# Side-chain changes in a nanobody against carbamoyl phosphate synthase

The target is the MGS-like domain of the carbamoyl phosphate synthase large chain from Brucella melitensis biotype 1.

Target sequence: VELPREGTVFVSVRDEDKERVLGPVRKLASIGFKVMATGGTQKFLEANGVESTKINKVIEGRPHVEDAIRNRQIHLVFNTTDSASAVSDSKSIRRATLMQKLPYYTTMAGAESAAEAIAALKAGSLEVRPLQDYFRS

Starting nanobody, numbered sequentially rather than by an antibody scheme: EVQLVESGGGLVQAGGSLRLSCAASGFTFSDYQMGWYRQAPGKQRVVVASIFKSDSTLYPDSVKGRFTISRDNAKNTVYLQMNSLKPEDTAVYYCAKLSVEDGDYYVHWGQGTQVTVSS

Here is the predicted structure of the unmutated complex.
């Protein structure tokens, strides 16, 4: 799955990940990404200076995040939520991201690495060797 | 009942300093993120400083290096030291308690204190 250099990141994280998600999301916003988030995550991001658009969870009714993924409005997914009600929404999100072949990350380490990689790609840190040369080392 | 009472606002000349205080009650102060926000006439309320439970702080670029948030857990008080004030810092400043519960995010606001910076 290819990492996007621009577009919209969808963010929905569990409570213990909210402070930590600010780093990667602020990095992506600084290089032009738009941010969409569900409920409490969206409120947290706005309260901490990150502009974001609220989007419904699947159980909250249409239009919701699954619609946005199907409509190619979302290009990257950070989703670490793990509550019982959130697991059902996460299954729908995961299914839609797989169908659309979108990069999705379920851990903060993954999200942080993805944001760094995207920033490096956009800054023009191009690979000058074939991909198979990386696998030798 | 959660109560947040701001003080320390007023009129100051550009280049001057003010220290805002926010006395908090009705909750276990050290367990929560606290913040300072401001709202200029006709503008949205925006964050100018935040201090997390971890004591990590966050500032927008517009005030970084000029504003400092701190907390005194023994006095249940959060402070905003504002230095090198500019006319564009003129706003109502609000103290906020910020919390997460069951995936939702909640903000409790104080009543606000006016800061006016004259040129």
């Amino acid at each position: 799955v290819e990492l996007p250099r621009e577009g919209t990141v969808f963010v929905s994280v569990r409570d213990e990940d909210k402070e930590r998600v600010l780093g990667p999301v602020r990095k992506l916003a600084s290089i032009g990404f738009k941010v969409m988030a569900t409920g409490g995550t969206q409120k947290f991001l706005e309260a901490n200076g990150v502009e974001s658009t609220k989007i419904n969870k699947v159980i909250e009714g249409r239009p919701h995040v699954e619609d946005a993924i199907r409509n190619r409005q979302i290009h990257l997914v950070f989703n670490t939520t793990d509550s019982a009600s959130a697991v059902s929404d996460s299954k729908s999100i995961r299914r839609a991201t797989l169908m659309q072949k979108l990069p999705y990350y379920t851990t903060m380490a993954g999200a942080e690495s993805a944001a760094e990689a995207i920033a490096a790609l956009k800054a023009g840190s191009l690979e000058v060797r074939p991909l198979q040369d990386y696998f030798r080392s | 009942e959660v109560q947040l009472v701001e003080s320390g606002g007023g009129l100051v000349q550009a280049g001057g300093s003010l220290r805002l205080s926010c006395a908090a009650s009705g909750f276990t102060f050290s367990d929560y993120q606290m913040g300072w926000y401001r709202q200029a006439p006709g503008k949205q309320r925006v964050v100018v400083a935040s201090i997390f439970k971890s004591d990590s702080t966050l500032y927008p670029d517009s005030v970084k290096g000029r504003f400092t948030i701190s907390r005194d857990n023994a006095k249940n008080t959060v402070y905003l030291q504002m230095n090198s004030l500019k006319p564009e810092d003129t706003a109502v400043y609000y103290c906020a308690k910020l919390s997460v519960e069951d995936g939702d995010y909640y903000v409790h606001w104080g009543q606000g204190t006016q800061v006016t910076v004259s040129s």

All the structures and binding effects described here are computed predictions, not measurements.

1. What's the verdict on D55G+V100K? Favourable: predicted binding improves, and this mutant becomes the working design. In the binder's CDR3, Val100 only rests against the target's Asp15, whereas the positively charged Lys100 forms a salt bridge with it. Position 55 in CDR2 makes no lasting contact as either aspartate or glycine. Nearby packing shifts, and the binder's Ser50 gains a hydrogen bond to target Asn48. The salt bridge is a plausible source of the gain, but the two changes arrive together.

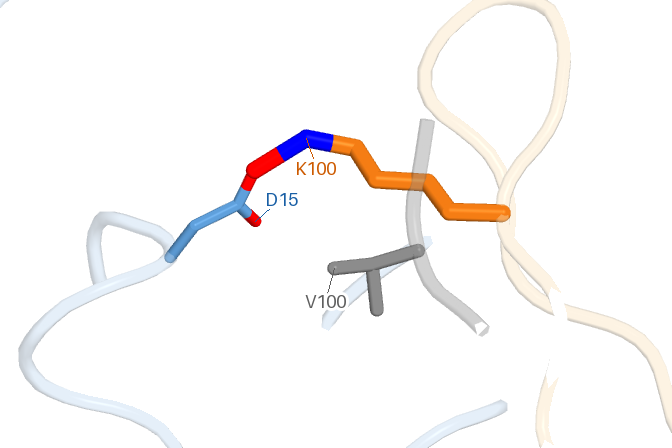
V100K beside target Asp15, with the old binder laid onto the new pose, the old side chain in gray, the new one in orange and the target in blue. Only one of the repeated predictions is pictured each time, with dashes for its possible hydrogen bonds; a bond that most other predictions lack is treated as absent in the text.

2. Where does the V107R mutant land relative to the working design? Far below it in predicted binding. The binder's Val107, in CDR3, just grazes target Ala47, and with arginine there the nanobody has no reliable modelled placement. Alanine offers only a methyl group, so a long, charged side chain may find too little room and nothing to pair with. Val107 stays.

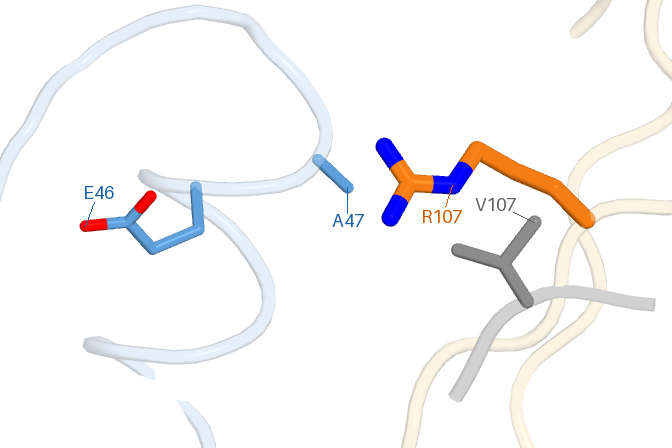
V107R with target residues Glu46 and Ala47.

3. True or false: with D104I, the nanobody is no longer predicted to bind as well as the working design. True, and by a wide margin. Asp104 in the binder's CDR3 only brushes the target's Gly39, Gly40 and Lys43, yet the isoleucine mutant yields no convincing complex. Such light contacts hardly explain the loss. Aspartate may help through attraction to Lys43 or by shaping its own loop, and it is retained.

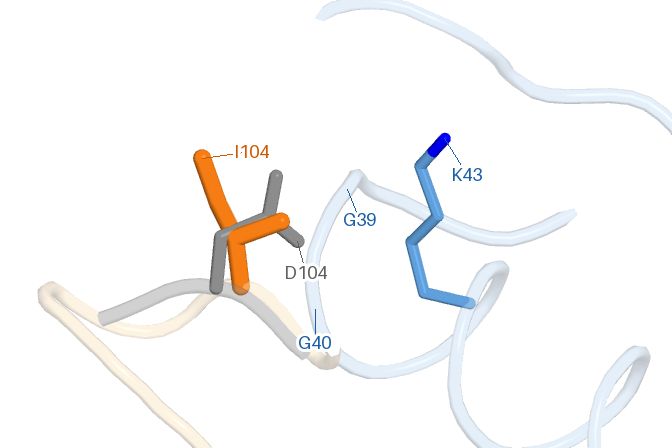
D104I laid onto the earlier design's pose, near target Gly39, Gly40 and Lys43.

4. True or false: K100R makes the nanobody a weaker predicted binder. True, much weaker. The binder's Lys100 forms a salt bridge with target Asp15, while Arg100 merely lies against that residue, and binder Phe52 also loses its packing against target Asn48. Both side chains are positive, so charge alone seems insufficient. Lysine's compact amino group may fit where arginine's broad, flat tip cannot, and Lys100 stays.

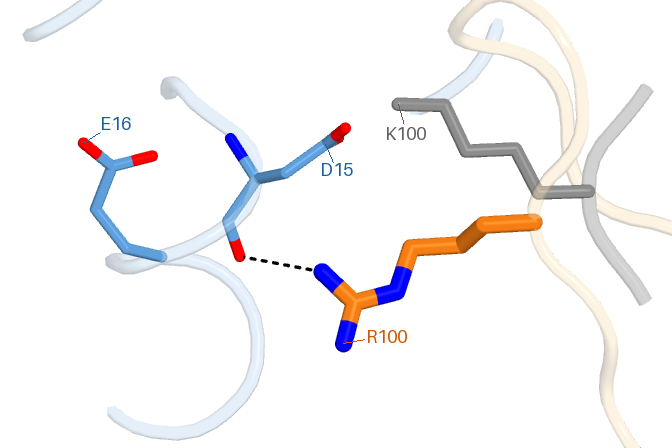
K100R with target residues Asp15 and Glu16.

5. Should S56N+E101A go into the affinity-maturation round? Yes; it is predicted to boost binding, and both changes join the working design. In the binder's CDR2, Ser56 scarcely reaches target Glu19, but the longer Asn56 hydrogen-bonds to it, as suits an amide facing a carboxylate. Position 101 in CDR3 has no persistent contact before or after. Removing its negative charge could still help near the target's acidic residues, so the credit cannot be assigned to either change alone.

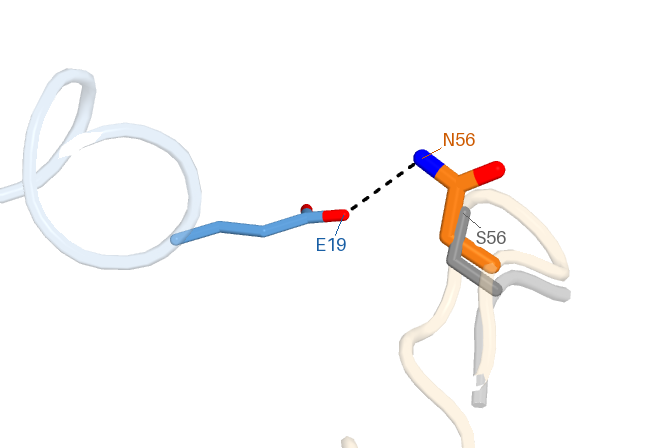
S56N beside target Glu19.

6. What's the verdict on F52R? Unfavourable, with far weaker predicted binding. In the current working design, Phe52 of CDR2 nestles against the target's Glu19, Leu22, Phe44 and Asn48. With arginine, no dependable binding arrangement emerges. Glu19 might look like a partner for a positive charge, but Leu22 and Phe44 make this patch partly oily, which probably suits a nonpolar ring better. The change is dropped.

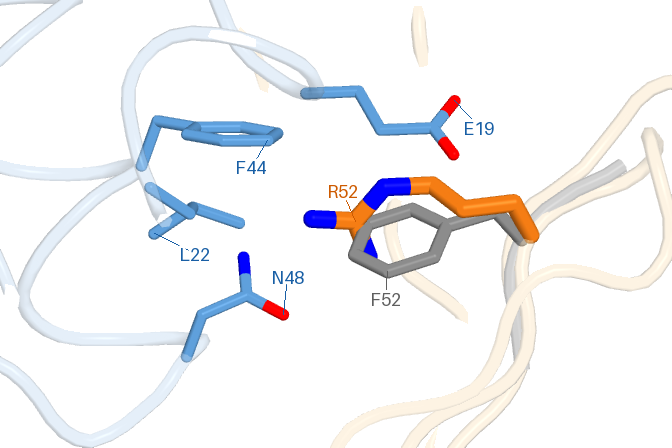
F52R laid onto the earlier design's pose, among target Glu19, Leu22, Phe44 and Asn48.

7. Where does Y105R land relative to the working design? Far below it, according to the prediction. At this stage Tyr105, in the binder's CDR3, hydrogen-bonds to target Asp15 and lies against Lys18, Gly40, Lys43 and Phe44. The arginine mutant cannot be placed with confidence. It presumably loses the ring's fit against this helical surface while bringing a positive charge close to the target's lysines. Tyr105 stays.

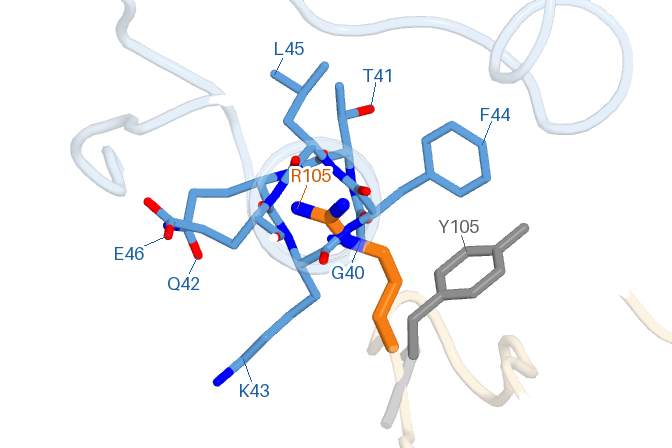
Y105R laid onto the earlier design's pose, along the target stretch from Gly40 to Glu46.

8. True or false: with S50N+F52R, the nanobody is no longer expected to bind as well as the working design. True, it is predicted to bind far less well. In CDR2, Ser50 hydrogen-bonds to target Asn48, and Phe52 covers the patch around target Leu22. The mutant has no trustworthy pose, and neither change is kept. Since F52R does comparable damage alone, this says little about asparagine at position 50.

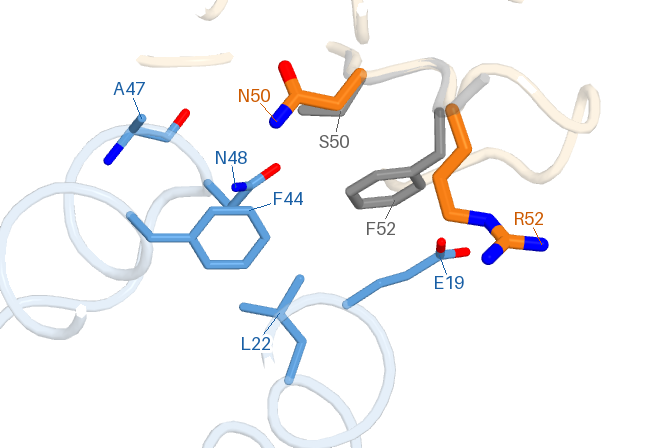
S50N+F52R laid onto the earlier design's pose, with target Glu19, Leu22, Phe44, Ala47 and Asn48.

9. True or false: N56S+L58I makes the nanobody a weaker binder. True, its computed binding is weaker, so the pair is set aside. Returning CDR2 position 56 to serine trades the hydrogen bond to target Glu19 for a faint touch. The binder's Leu58 leans on target Arg26 and Asn48, whereas Ile58 meets Leu22 and Arg26, and binder Asp104 now packs against target Lys43. The lost hydrogen bond is a reasonable suspect, though isoleucine's different branching may also matter.

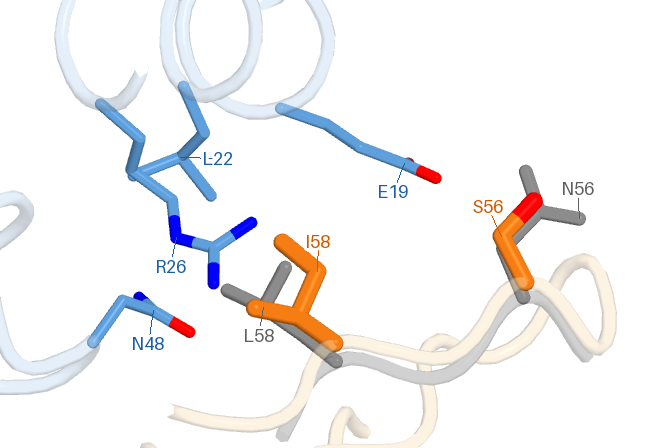
N56S+L58I with target Glu19, Leu22, Arg26 and Asn48.

10. Should F52Y+S54Y go into the affinity-maturation round? No; it is predicted to undermine binding severely. In the working design's CDR2, Phe52 sits on the target's Leu22 patch and Ser54 hydrogen-bonds to target Glu19. The mutant docks differently: its Tyr52 meets target Gly39 and Gly40 and hydrogen-bonds to Glu60, while its Tyr54 lies against target Lys18, Gly40 and Lys43. The added bulk may not fit the original arrangement, and the new contacts apparently fail to compensate.

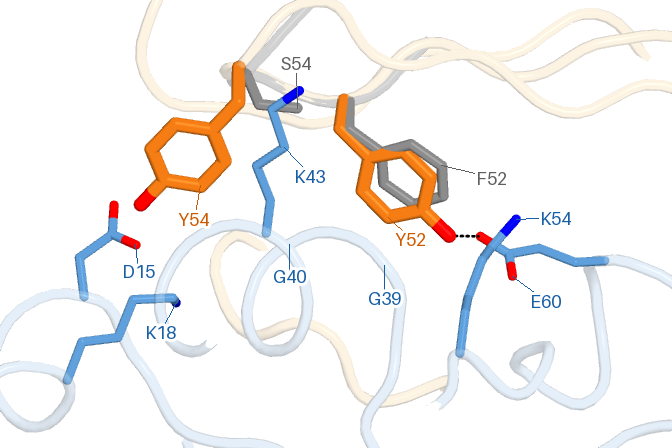
F52Y+S54Y with the old binder laid onto the new pose, near target residues including Lys18, Gly39, Gly40, Lys43 and Glu60.

11. What's the verdict on Y59F+Y105R? Unfavourable: predicted binding falls sharply, and the working design stands. The binder's Tyr59, in CDR2, hydrogen-bonds to target Arg26 through its backbone, which phenylalanine could in principle also do. Replacing Tyr105 removes the ring and hydroxyl that engage target Phe44 and Asp15. No credible complex is found, just as with Y105R alone, so the effect of Y59F remains unknown.

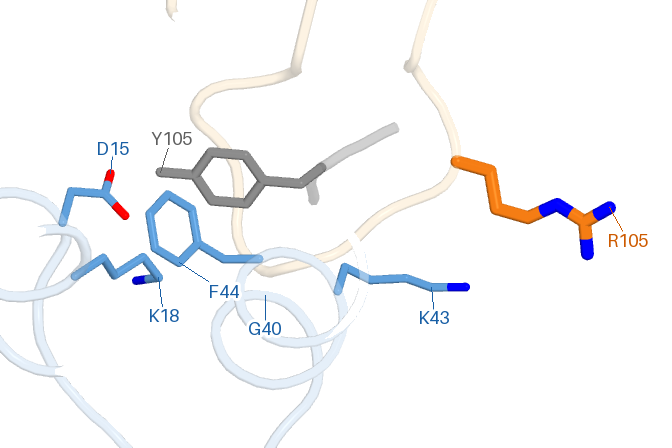
Y105R laid onto the earlier design's pose, with target Asp15, Lys18, Gly40, Lys43 and Phe44.

12. Where does S50Y+L98V land relative to the working design? Far below it in modelled binding. The binder's Ser50 normally hydrogen-bonds to target Asn48, and its Leu98, in CDR3, presses against target Phe44 and Ala47. The mutant has no well-defined position on the target. Tyrosine may crowd a space suited to serine, and valine may fall short of leucine's reach, but these possibilities are not separated. Neither change carries forward.

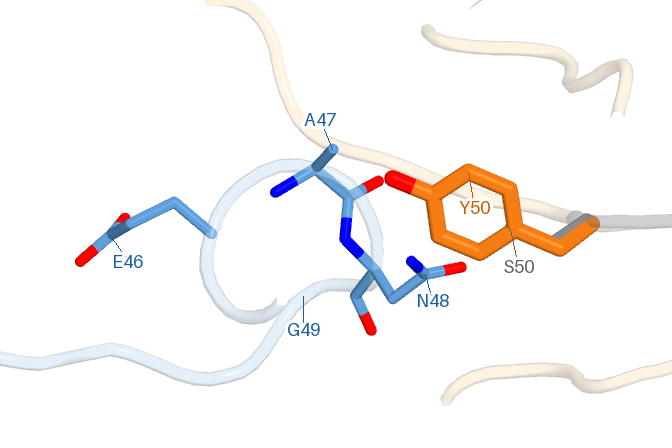
S50Y laid onto the earlier design's pose, beside target Glu46, Ala47, Asn48 and Gly49.

13. True or false: with L58A+V107F, the nanobody no longer matches the working design in predicted binding. True, it falls far short and is discarded. Where the binder's Leu58 packs against target Arg26 and Asn48, Ala58 only skims Arg26, and neighbouring Tyr59 loses its backbone hydrogen bond to that arginine. Binder Phe107 meets target Ala47 more fully than valine does, and binder Asp104 gains packing against target Lys43. A loosened hold on Arg26 may outweigh those gains, although the large ring could carry its own cost.

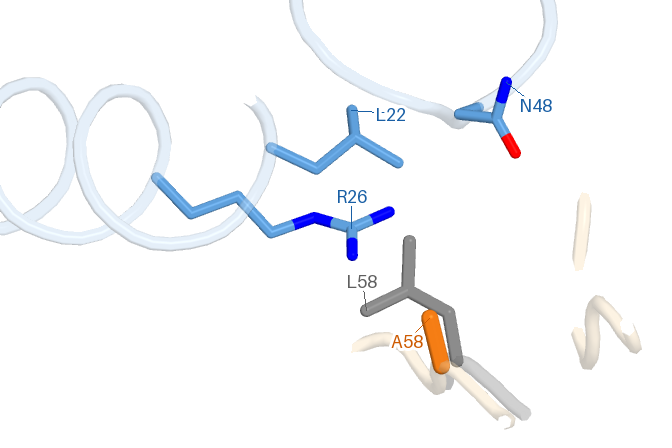
L58A with target Leu22, Arg26 and Asn48.

14. True or false: N56S+L58Y makes the nanobody a weaker binder. True, it is predicted to be far weaker. The binder gives up the Asn56 amide that bonds to target Glu19 and the Leu58 side chain that fits against target Arg26 and Asn48, and its placement becomes uncertain. N56S+L58I shares the serine and suffers less, which suggests that a bulky tyrosine suits position 58 less well than isoleucine. Asn56 and Leu58 stay.

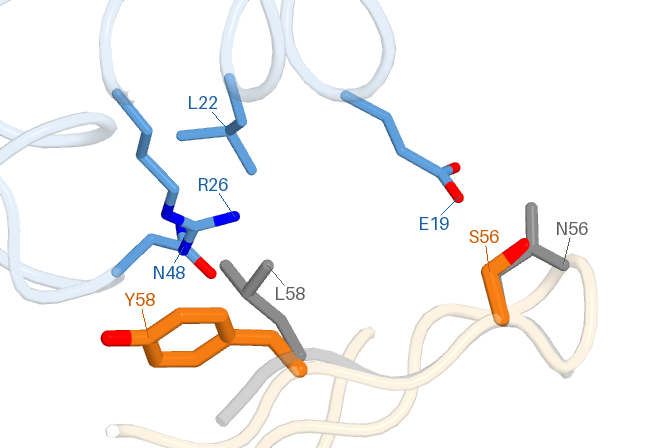
N56S+L58Y with target Glu19, Leu22, Arg26 and Asn48.

15. Should Y105S go into the affinity-maturation round? No; it causes a large drop in predicted binding. Serine keeps a hydroxyl at this CDR3 position, but it is probably too short to reach target Asp15 or to cover Lys18, Gly40, Lys43 and Phe44 as tyrosine does. No reliable bound structure results. Because a small neutral residue and a long charged one both fare badly, the tyrosine's own shape appears to matter.

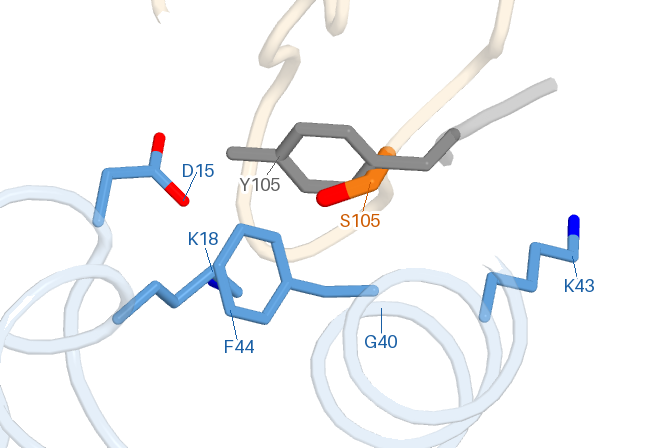
Y105S with target Asp15, Lys18, Gly40, Lys43 and Phe44.

16. What's the verdict on F52Y+Y105Q? Unfavourable, with much weaker computed binding. The binder's Phe52 and Tyr105 normally cover the surface around target Leu22 and Phe44, and without them the nanobody shifts to another pose. Its Tyr52 hydrogen-bonds to target Glu60, while its Gln105 bonds to the backbone of target Val58 and touches Ser90 and Ile93. Both mutants containing F52Y move, hinting that the extra hydroxyl favours other arrangements, but neither isolates it. The pair is left out.

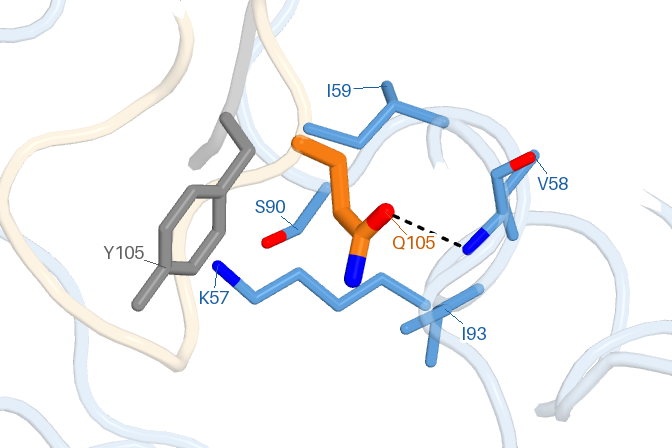
Y105Q with the old binder laid onto the new pose, near target Lys57, Val58, Ile59, Ser90 and Ile93.

17. Where does V107L land relative to the working design? Above it in predicted binding, so Leu107 is carried forward. Like valine, leucine at this CDR3 position only grazes target Ala47. Elsewhere, the binder's Lys100 adds packing against its salt-bridge partner, target Asp15. The contacts at position 107 do not explain the gain, though a slightly longer nonpolar side chain might help the loop settle.

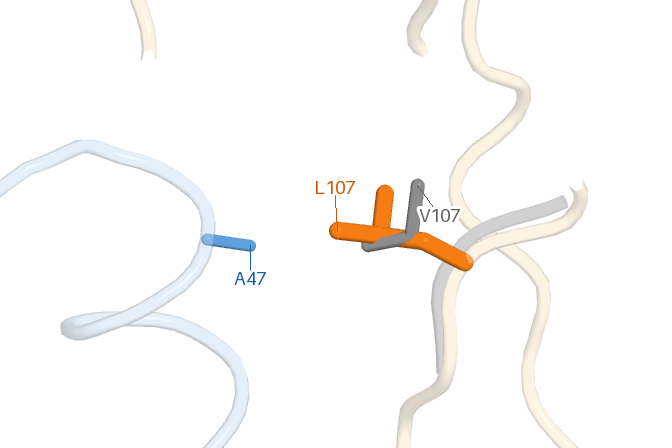
V107L beside target Ala47.

18. True or false: with Q33H, the nanobody is no longer predicted to bind as well as the working design. True, and the loss is large. Gln33 in the binder's CDR1 hydrogen-bonds to target Asn48, whereas His33 rests against target Phe44 instead. Glutamine's flexible amide can probably reach a bonding geometry that the shorter, stiffer histidine cannot, and the new packing seems a poor substitute. Gln33 stays.

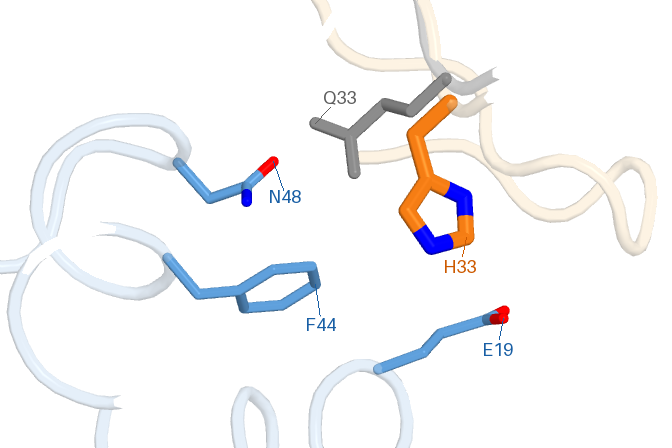
Q33H with target Glu19, Phe44 and Asn48.

The best design overall carries D55G+S56N+V100K+E101A+V107L. It is predicted to bind far better than the starting nanobody, and its interface is modelled with confidence.

Final sequence: EVQLVESGGGLVQAGGSLRLSCAASGFTFSDYQMGWYRQAPGKQRVVVASIFKSGNTLYPDSVKGRFTISRDNAKNTVYLQMNSLKPEDTAVYYCAKLSKADGDYYLHWGQGTQVTVSS

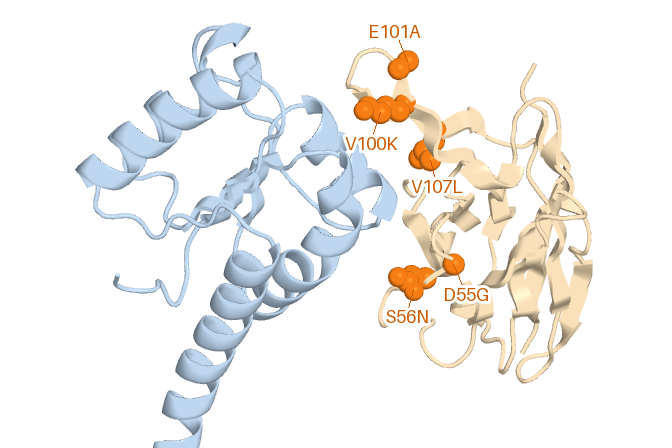
The whole final complex, with the target in pale blue, the binder in pale orange and the side chains that differ from the start as orange spheres.

So what does this target want from a binder? The predictions favour aromatic and aliphatic side chains laid against its helices. The binder's Phe52 supplies a nonpolar ring for target Glu19, Leu22 and Asn48. Its Tyr105 spans target Lys18, Gly40, Lys43 and Phe44 while hydrogen-bonding to Asp15. Leucines complete the packing, with binder Leu58 against target Arg26 and binder Leu98 against target Phe44 and Ala47. At the edge, position 107 does better with leucine than with valine or arginine.

Around that packing, the predictions favour polar groups of the right reach. The binder's Lys100 pairs with target Asp15, its Ser54 and Asn56 hydrogen-bond to target Glu19, and its Gln33 and Ser50 do the same with target Asn48. The backbone of binder Tyr59 holds target Arg26. The framework contributes too, with Tyr37 bonding to the backbone of target Ala47 and Val47 resting on target Asn48.

The clearest things to avoid, judging by single changes, are arginine at binder positions 52, 100, 105 or 107, serine at 105, histidine at 33 and isoleucine in place of the lightly contacting Asp104. Tyrosine at 50, 52, 54 or 58 and alanine at 58 also look unfavourable, though that evidence comes only from paired changes. Across this surface, predicted binding appears to depend on a side chain's length and shape as well as its charge.